# Side-chain swaps in a minibinder against a CDI immunity protein

## The starting design

The starting design is a 75-residue, three-helix minibinder modelled against a CDI immunity protein domain-containing protein from Paenibacillaceae.

Target sequence: MNTVYDDKNKLILMYEEKGLEKGSVIDVLGDFVLEHDIVKVLEGFLNEYIERRDYMGVIYSDEYDVGDEGYFGENRVLFYYGVDDNYDIVSYKELYDYLQVACNFYIEKNSDKKDEINEYLLRIKSKYGIEE

Starting binder sequence: MYEQLVRLRARVKARLHEKIREHGGRHEKVFSRTRIIVLQVGDYLRENPAGSASEAEVAAHIGRLERAEAALEAL

Modelled complex:
């Protein structure tokens, strides 16, 4: 018998198997794949904009200039999650690795979406300049 | 000055959330910049307990939060 609680634990184990440890990224993507339209989420990563919420969100460094207060590095993406102000910063390669796990998890439960999701992932890989 | 930094960060964070609720989806760049600064000062406080924190660094972070608060209140 599967519940949202059991699904979240499965996703966490998949990240642990891959050695992906950045908790704020896992928590944001977990909420996205369990509670949101995955295609709209992937379009957001492709377009480098996702609507933010009070206590969770994704911020791309390219919205800012070097020298701006709070600038956190070139070609970086900041994930924040929760009331404790936890955050993680990832490269585009790291972000792509986290997205692949979240998408594979979603596909396991929604196999009819597999080809569409994999096409978005290839577009994101190209946009982010990842050659693998 | 350390306790001042702690209280100021908490105040700016609270005002940020109030302003987001008041303005809906407008001014996202100001809100995101303020959030980044609150997050970064939070990191500083976690890495630098009161007994080891530099007065100059604490004062600089107070300045960062004051500038962010001013931008927030100008909305």
């Amino acid at each position: 018998m599967n519940t949202v609680y059991d699904d979240k634990n499965k996703l966490i184990l998949m990240y642990e198997e891959k050695g992906l440890e950045k908790g704020s990224v896992i928590d944001v993507l977990g909420d996205f794949v369990l509670e949101h339209d995955i295609v709209k989420v992937l379009e957001g990563f492709l377009n480098e904009y996702i609507e933010r919420r009070d206590y969770m969100g994704v911020i791309y460094s390219d919205e800012y200039d070097v020298g701006d207060e709070g600038y956190f590095g070139e070609n970086r993406v900041l994930f924040y999650y929760g009331v404790d102000d936890n955050y993680d910063i990832v490269s585009y390669k790291e972000l792509y690795d986290y997205l692949q796990v979240a998408c594979n998890f979603y596909i396991e439960k929604n196999s009819d979406k597999k080809d569409e999701i994999n096409e978005y992932l290839l577009r994101i890989k190209s946009k982010y300049g990842i050659e693998e | 000055m350390y306790e001042q930094l702690v209280r100021l960060r908490a105040r700016v964070k609270a005002r940020l959330h109030e302003k987001i609720r008041e303005h809906g989806g407008r001014h996202e760049k100001v809100f995101s910049r303020t959030r980044i600064i609150v997050l970064q000062v939070g990191d500083y406080l976690r890495e630098n307990p009161a007994g080891s924190a530099s007065e100059a660094e604490v004062a600089a972070h107070i300045g960062r939060l004051e500038r962010a608060e001013a931008a927030l209140e100008a909305l």

Binder helix 2 lies across the target's strand residues I59, Y80 and Y87 and the loop running from Y64 to F72. Helix 1 meets target D54, Y55, V83 and D85, while helix 3 reaches target E69.

All structures and binding effects here are model predictions, and experiments might show otherwise. Each variant is made from, and compared with, the incumbent, the best design so far. Its swaps carry forward only if it replaces that design.

## The middle of helix 2 and its neighbours

Relative to the incumbent, I36L in helix 2 with R64K in helix 3 makes a poorer predicted binder. L36 keeps isoleucine's packing on target G70 and F72 but loses I59 and Y64. K64 still lies against target E69, without the salt bridge, and binder D43 loses its hydrogen bond to target Y87. Either swap could be responsible.

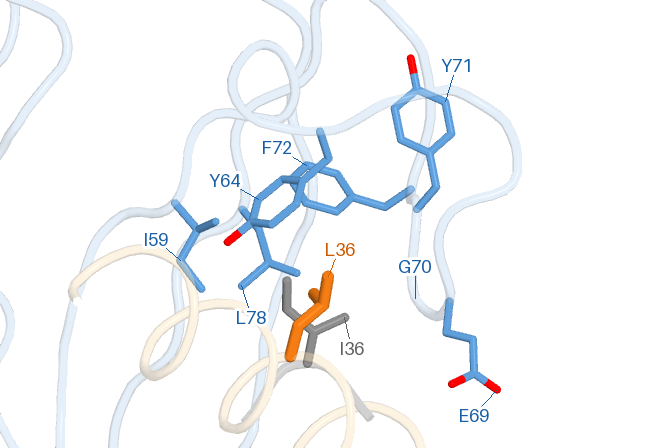
I36L is shown near target I59, Y64, G70 and F72, with the old side chain gray, the new one orange and target residues blue. Only one of the repeated predictions is pictured each time, with dashes for its possible hydrogen bonds; the text follows the consensus of the predictions, so the two can differ.

For L39W with Q40N, both in helix 2, the predicted binding outlook is negative. W39 adds target L78 to the leucine's contacts with Y80, D85 and Y87. The shorter N40 loses glutamine's hydrogen bond to the target G70 backbone, and binder K13, K29 and R33 each lose some packing. The added bulk may not make up for these losses.

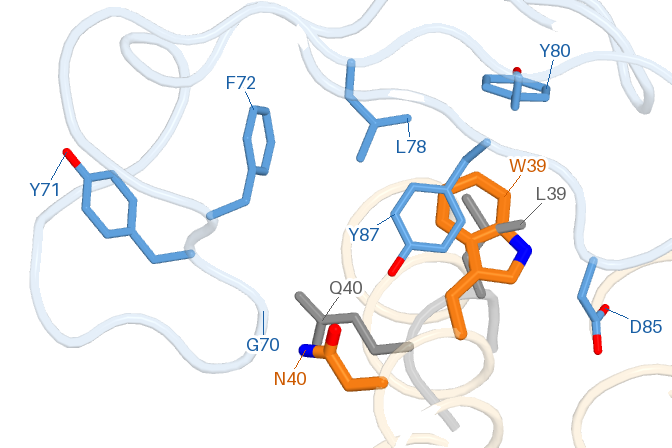
L39W and Q40N are shown with target G70, L78, Y80, D85 and Y87.

The L39V, Q40A and D43Y variant is predicted to bind far more weakly than the incumbent. The model cannot place it reliably, so its contacts are unknown. These helix 2 swaps shrink the side chain against target Y80, remove the amide that bonds to G70 and replace the carboxylate that bonds to Y87, plausibly weakening the whole patch.

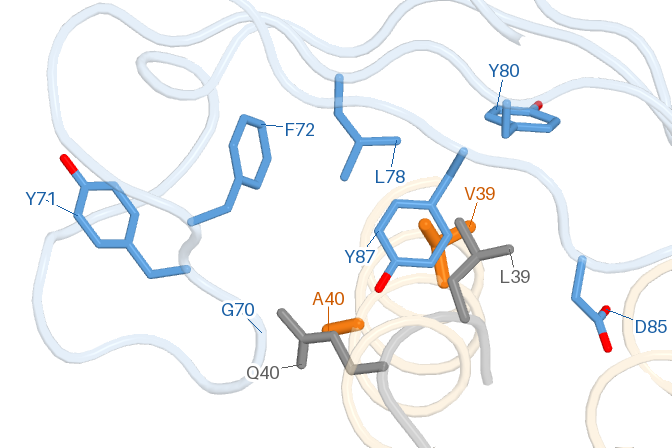
L39V and Q40A are shown with target G70, Y80, D85 and Y87.

S32W with L39N, again in helix 2, probably brings a large loss in predicted affinity. No dependable binding geometry emerges. Tryptophan may not fit where the small serine hydrogen-bonds to target R52, and polar asparagine is a doubtful substitute for leucine between target Y80 and Y87.

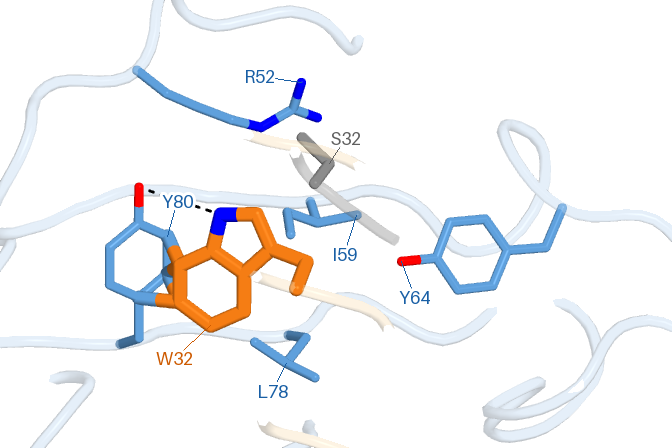
S32W is shown beside target R52, I59, Y64 and Y80.

Pairing S32W with D43W makes a far poorer predicted binder than the incumbent. Its placement is also uncertain. Large rings replace the side chains that hydrogen-bond to target R52 and Y87. The recurrence of S32W suggests crowding at position 32, although the swap is never tested alone.

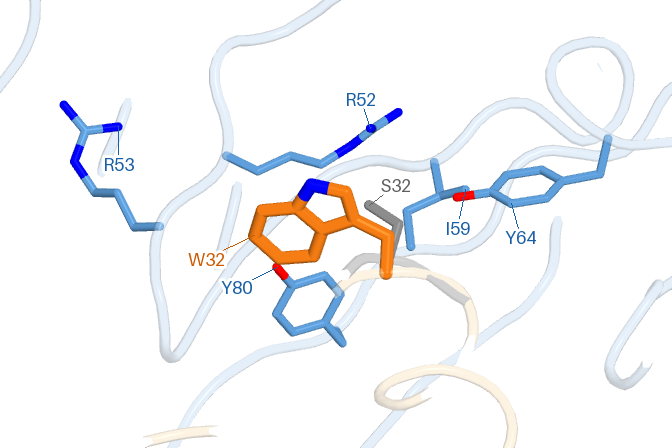
S32W is shown among target R52, R53, I59, Y64 and Y80.

## Helix 2 along the target's Y64 loop

For E28Q, F31L and R33K, all in helix 2, the computed outlook is positive, and this variant becomes the incumbent. Q28 gives up glutamate's hydrogen bond to target Y49 and salt bridge to R52. Position 31 has no consistent target contact before or after. K33 loses arginine's salt bridge to target D68 but still packs against Y64 and E69, and its backbone now hydrogen-bonds to Y64. Lysine may let the helix sit more comfortably against this loop, but the contacts do not assign the gain to any one swap.

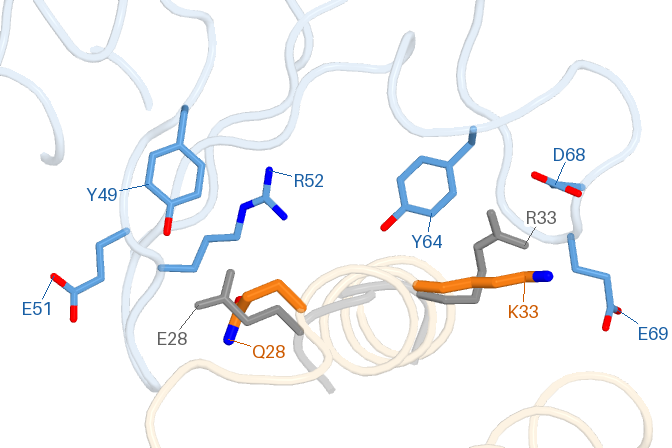
R33K and E28Q are shown with target Y49, R52, Y64, D68 and E69.

The Q28E and V38L variant is expected to bind about as well as the incumbent, which stays. E28 restores the bonds to target Y49 and R52, while binder K33 stops packing against Y64. Further along helix 2, V38 only grazes target D85, and L38 makes no lasting contact. The restored salt bridge appears to add little, perhaps because pairing charges also costs them their contact with water.

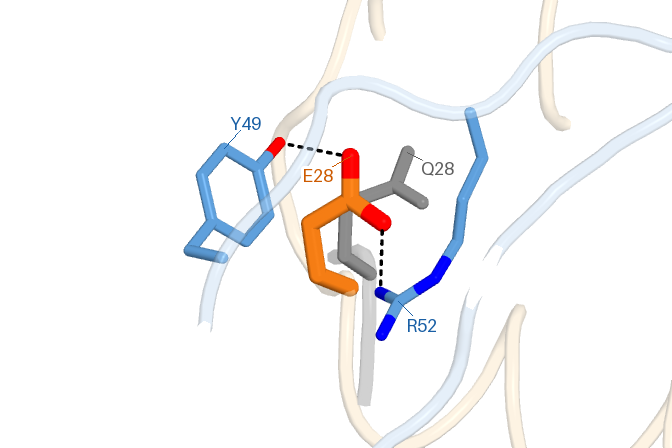
Q28E is shown facing target Y49 and R52.

K33T with R64H probably makes no real difference to predicted affinity, and neither is kept. T33 retains lysine's contacts and adds a hydroxyl hydrogen bond to target Y64. Binder H64 packs against and hydrogen-bonds to target E69, which R64 only brushes in this incumbent. Helix 1 gains contact with target D54, but binder L39 loses target Y80 and Q40 loses its bond to G70, so the changes may cancel.

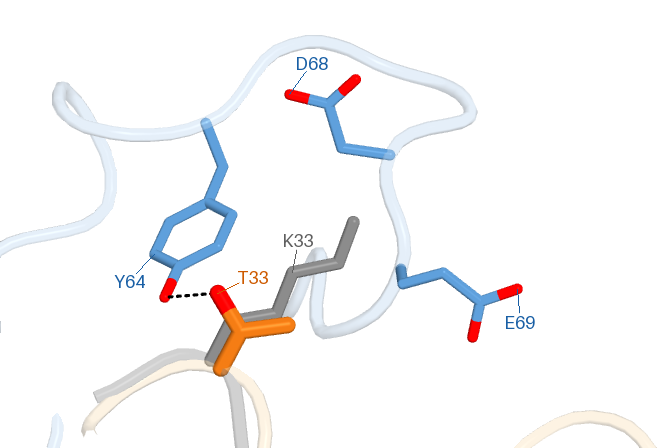
K33T is shown beside target Y64, D68 and E69.

Together, K29V, K33Y and I36H make a much poorer predicted binder. The complex is not modelled with confidence. Valine cannot reproduce the hydrogen bond from binder K29 to the target E63 backbone, and tyrosine adds bulk beside target Y64. Histidine puts a polar ring where isoleucine packs against target I59 and F72. Any of these could unsettle helix 2.

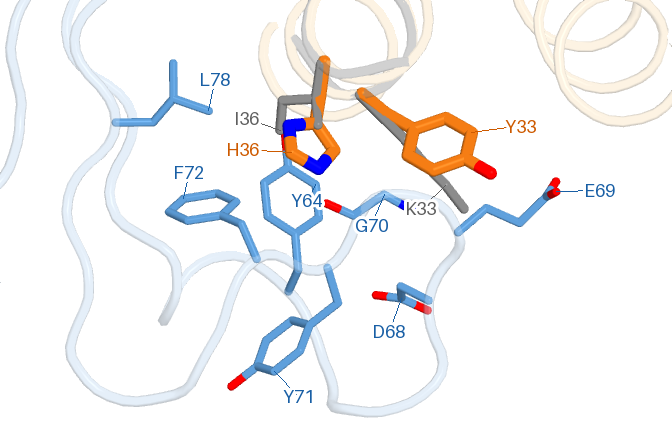
I36H and K33Y are shown near target Y64, E69, G70 and F72, with the variant laid onto the earlier design's pose.

For K33M with I36L, the predicted outlook is strongly negative. M33 packs against target Y64, D68 and E69, but lacks lysine's backbone hydrogen bond to Y64 and its positive charge beside this acidic loop. L36 keeps all of isoleucine's partners this time. The contacts hardly explain so large a loss, though both I36L variants fare poorly, hinting that isoleucine's branching suits the site.

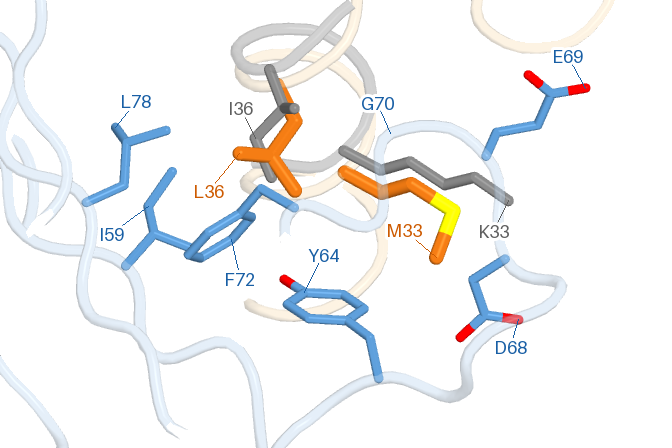
I36L and K33M are shown with target I59, Y64, D68, E69, G70 and F72.

## Around the target's Y80 and the flanking loops

The variant with R35L in helix 2 and R64N in helix 3 is predicted to bind more weakly than the incumbent. L35 still packs against target Y80 but cannot make arginine's hydrogen bond to the D54 backbone. N64 rests against target E69. Binder H17 and Q28 gain hydrogen bonds, while K33 loses target Y64 and L39 loses Y80. Position 35 may need a polar tip as well as a packing surface.

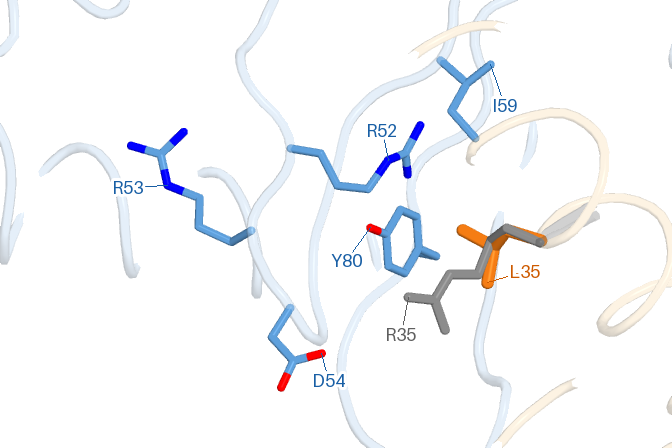
R35L is shown with target R52, R53, D54 and Y80.

R35E with Q40F probably leaves predicted affinity about level, and the incumbent stays. E35 loses the bond to the target D54 backbone but forms a salt bridge with R52 and a hydrogen bond to Y80. F40 trades the bond to the target G70 backbone for broader packing on G70, F72, L78 and Y87. Both sites seem to accept different chemistry, although one swap could be offsetting the other.

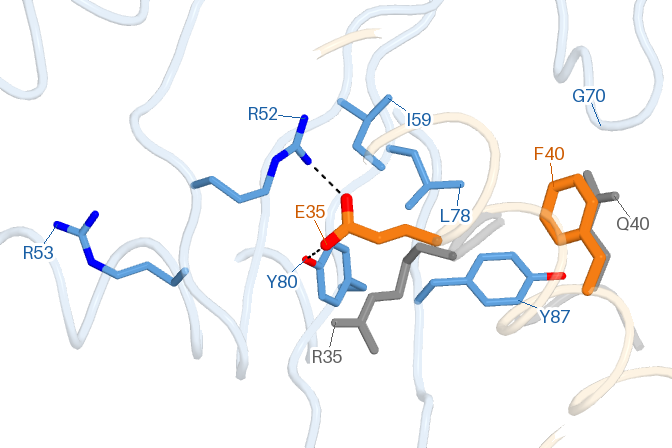
Q40F and R35E are shown with target R52, G70, L78, Y80 and Y87.

Relative to the incumbent, K33A, I36V and L39A make a poorer predicted binder. With these smaller helix 2 side chains, the binder shifts on the target. A33 only skims the Y64 loop, V36 exchanges target I59 and Y64 for Y87, and A39 keeps only Y87. Helix 1 finds new contacts at target D84 and D85 but loses the salt bridges from R9 and R21. The larger side chains plausibly hold the helices in register.

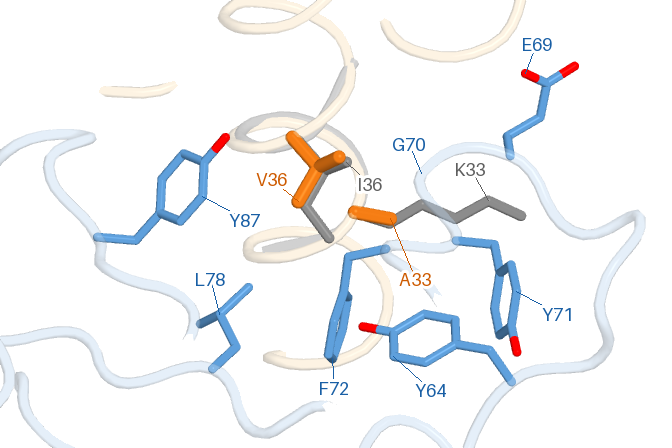
I36V and K33A are shown near target Y64, E69, G70, F72 and Y87, with the old binder laid onto the new pose.

For R21I in helix 1 with S32P and I37T in helix 2, the computed outlook is strongly negative. No reliable pose is found. I21 cannot form arginine's salt bridge to target D54, and T37 offers less nonpolar surface where isoleucine lies against E69. Proline removes the hydroxyl that bonds to target R52 and, lacking a backbone NH, may distort the helix.

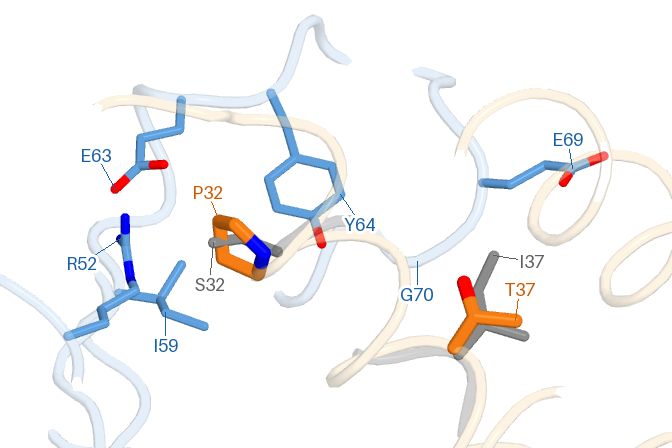
S32P and I37T are shown with target R52, I59, Y64 and E69.

The K29N and R64A variant is expected to bind more weakly than the incumbent. The shorter N29 loses lysine's hydrogen bonds to target E63 and Y64 and makes only slight contact with Y64. Binder K33 gains a salt bridge to target D68 but loses its backbone bond to Y64. Since binder position 64 is only marginally in contact before and after, lost reach at position 29 is the likelier cause.

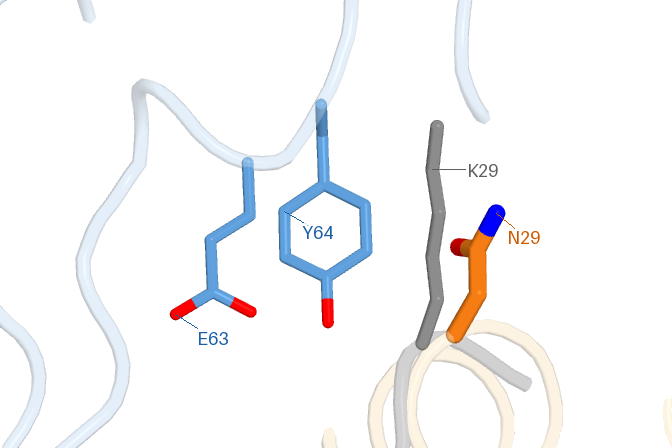
K29N is shown beside target E63 and Y64.

R9V, R35G and R67K, one in each helix, probably bring a large loss in predicted affinity. The binder's position is left unresolved. Valine removes the charge that pairs with target D85, while lysine keeps the charge facing E69 on a shorter side chain. Glycine leaves no side chain to meet target D54 or Y80 and may also destabilize helix 2.

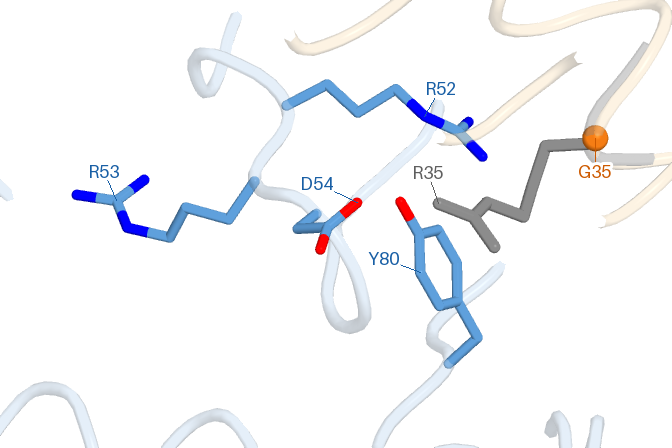
R35G is shown with target R52, R53, D54 and Y80.

L39F with A50P makes a better predicted binder than the incumbent, and both swaps are kept. F39 contacts target Y80, D85 and Y87, as leucine does, but its ring may fit the tyrosines better. Position 50, in a binder loop, has no persistent target contact either way, though proline could stiffen that loop. Binder H17 and I20 gain contacts with target D54, and R35 hydrogen-bonds to Y80, while I36 loses Y64. Neither swap can be credited alone.

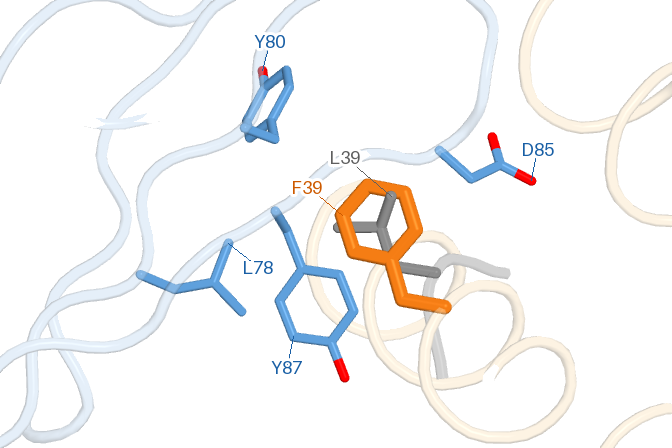
L39F is shown with target L78, Y80, D85 and Y87.

## The complete interface

The best design overall carries E28Q, F31L, R33K, L39F and A50P. It is predicted to bind far better than the starting design, with a confidently modelled interface.

Final binder sequence: MYEQLVRLRARVKARLHEKIREHGGRHQKVLSKTRIIVFQVGDYLRENPPGSASEAEVAAHIGRLERAEAALEAL

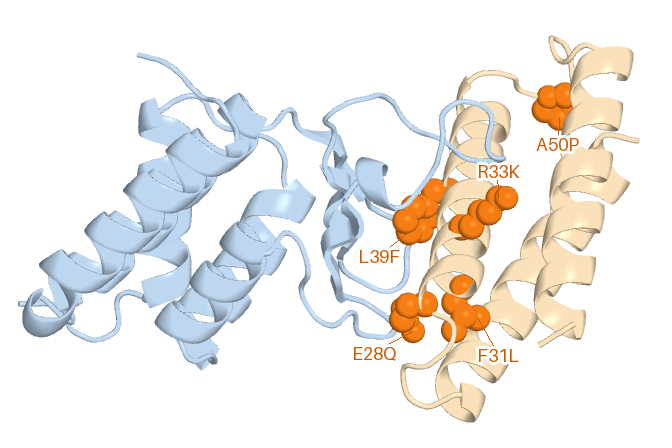
The whole final complex is shown with the target pale blue, the binder pale orange and the side chains that differ from the start as orange spheres.

Because every variant combines swaps, preferences at single positions are inferences. The predictions favor a nonpolar centre on binder helix 2, with isoleucine at 36 against target I59, G70 and F72, and phenylalanine at 39 between Y80 and Y87. Position 32 appears to need a small side chain such as serine. Position 35 suits a long polar one that packs against target Y80 and bonds to the neighbouring loop.

Along the target's Y64 loop, the predictions favor lysine at binder position 29 and lysine or threonine at 33. Binder Q40 and D43 supply hydrogen bonds to target G70 and Y87, although phenylalanine at 40 is tolerated alongside E35. At the rim, positive charges meet the target's acids: binder R9 and K13 pair with D85, R21 with D54, and R64 and R67 with E69. Salt bridges from binder positions 28 and 33 appear dispensable.

The predictions disfavor combinations that put tryptophan or proline at binder position 32, replace I36, shrink position 39, shorten K29, or leave position 35 without a polar side chain.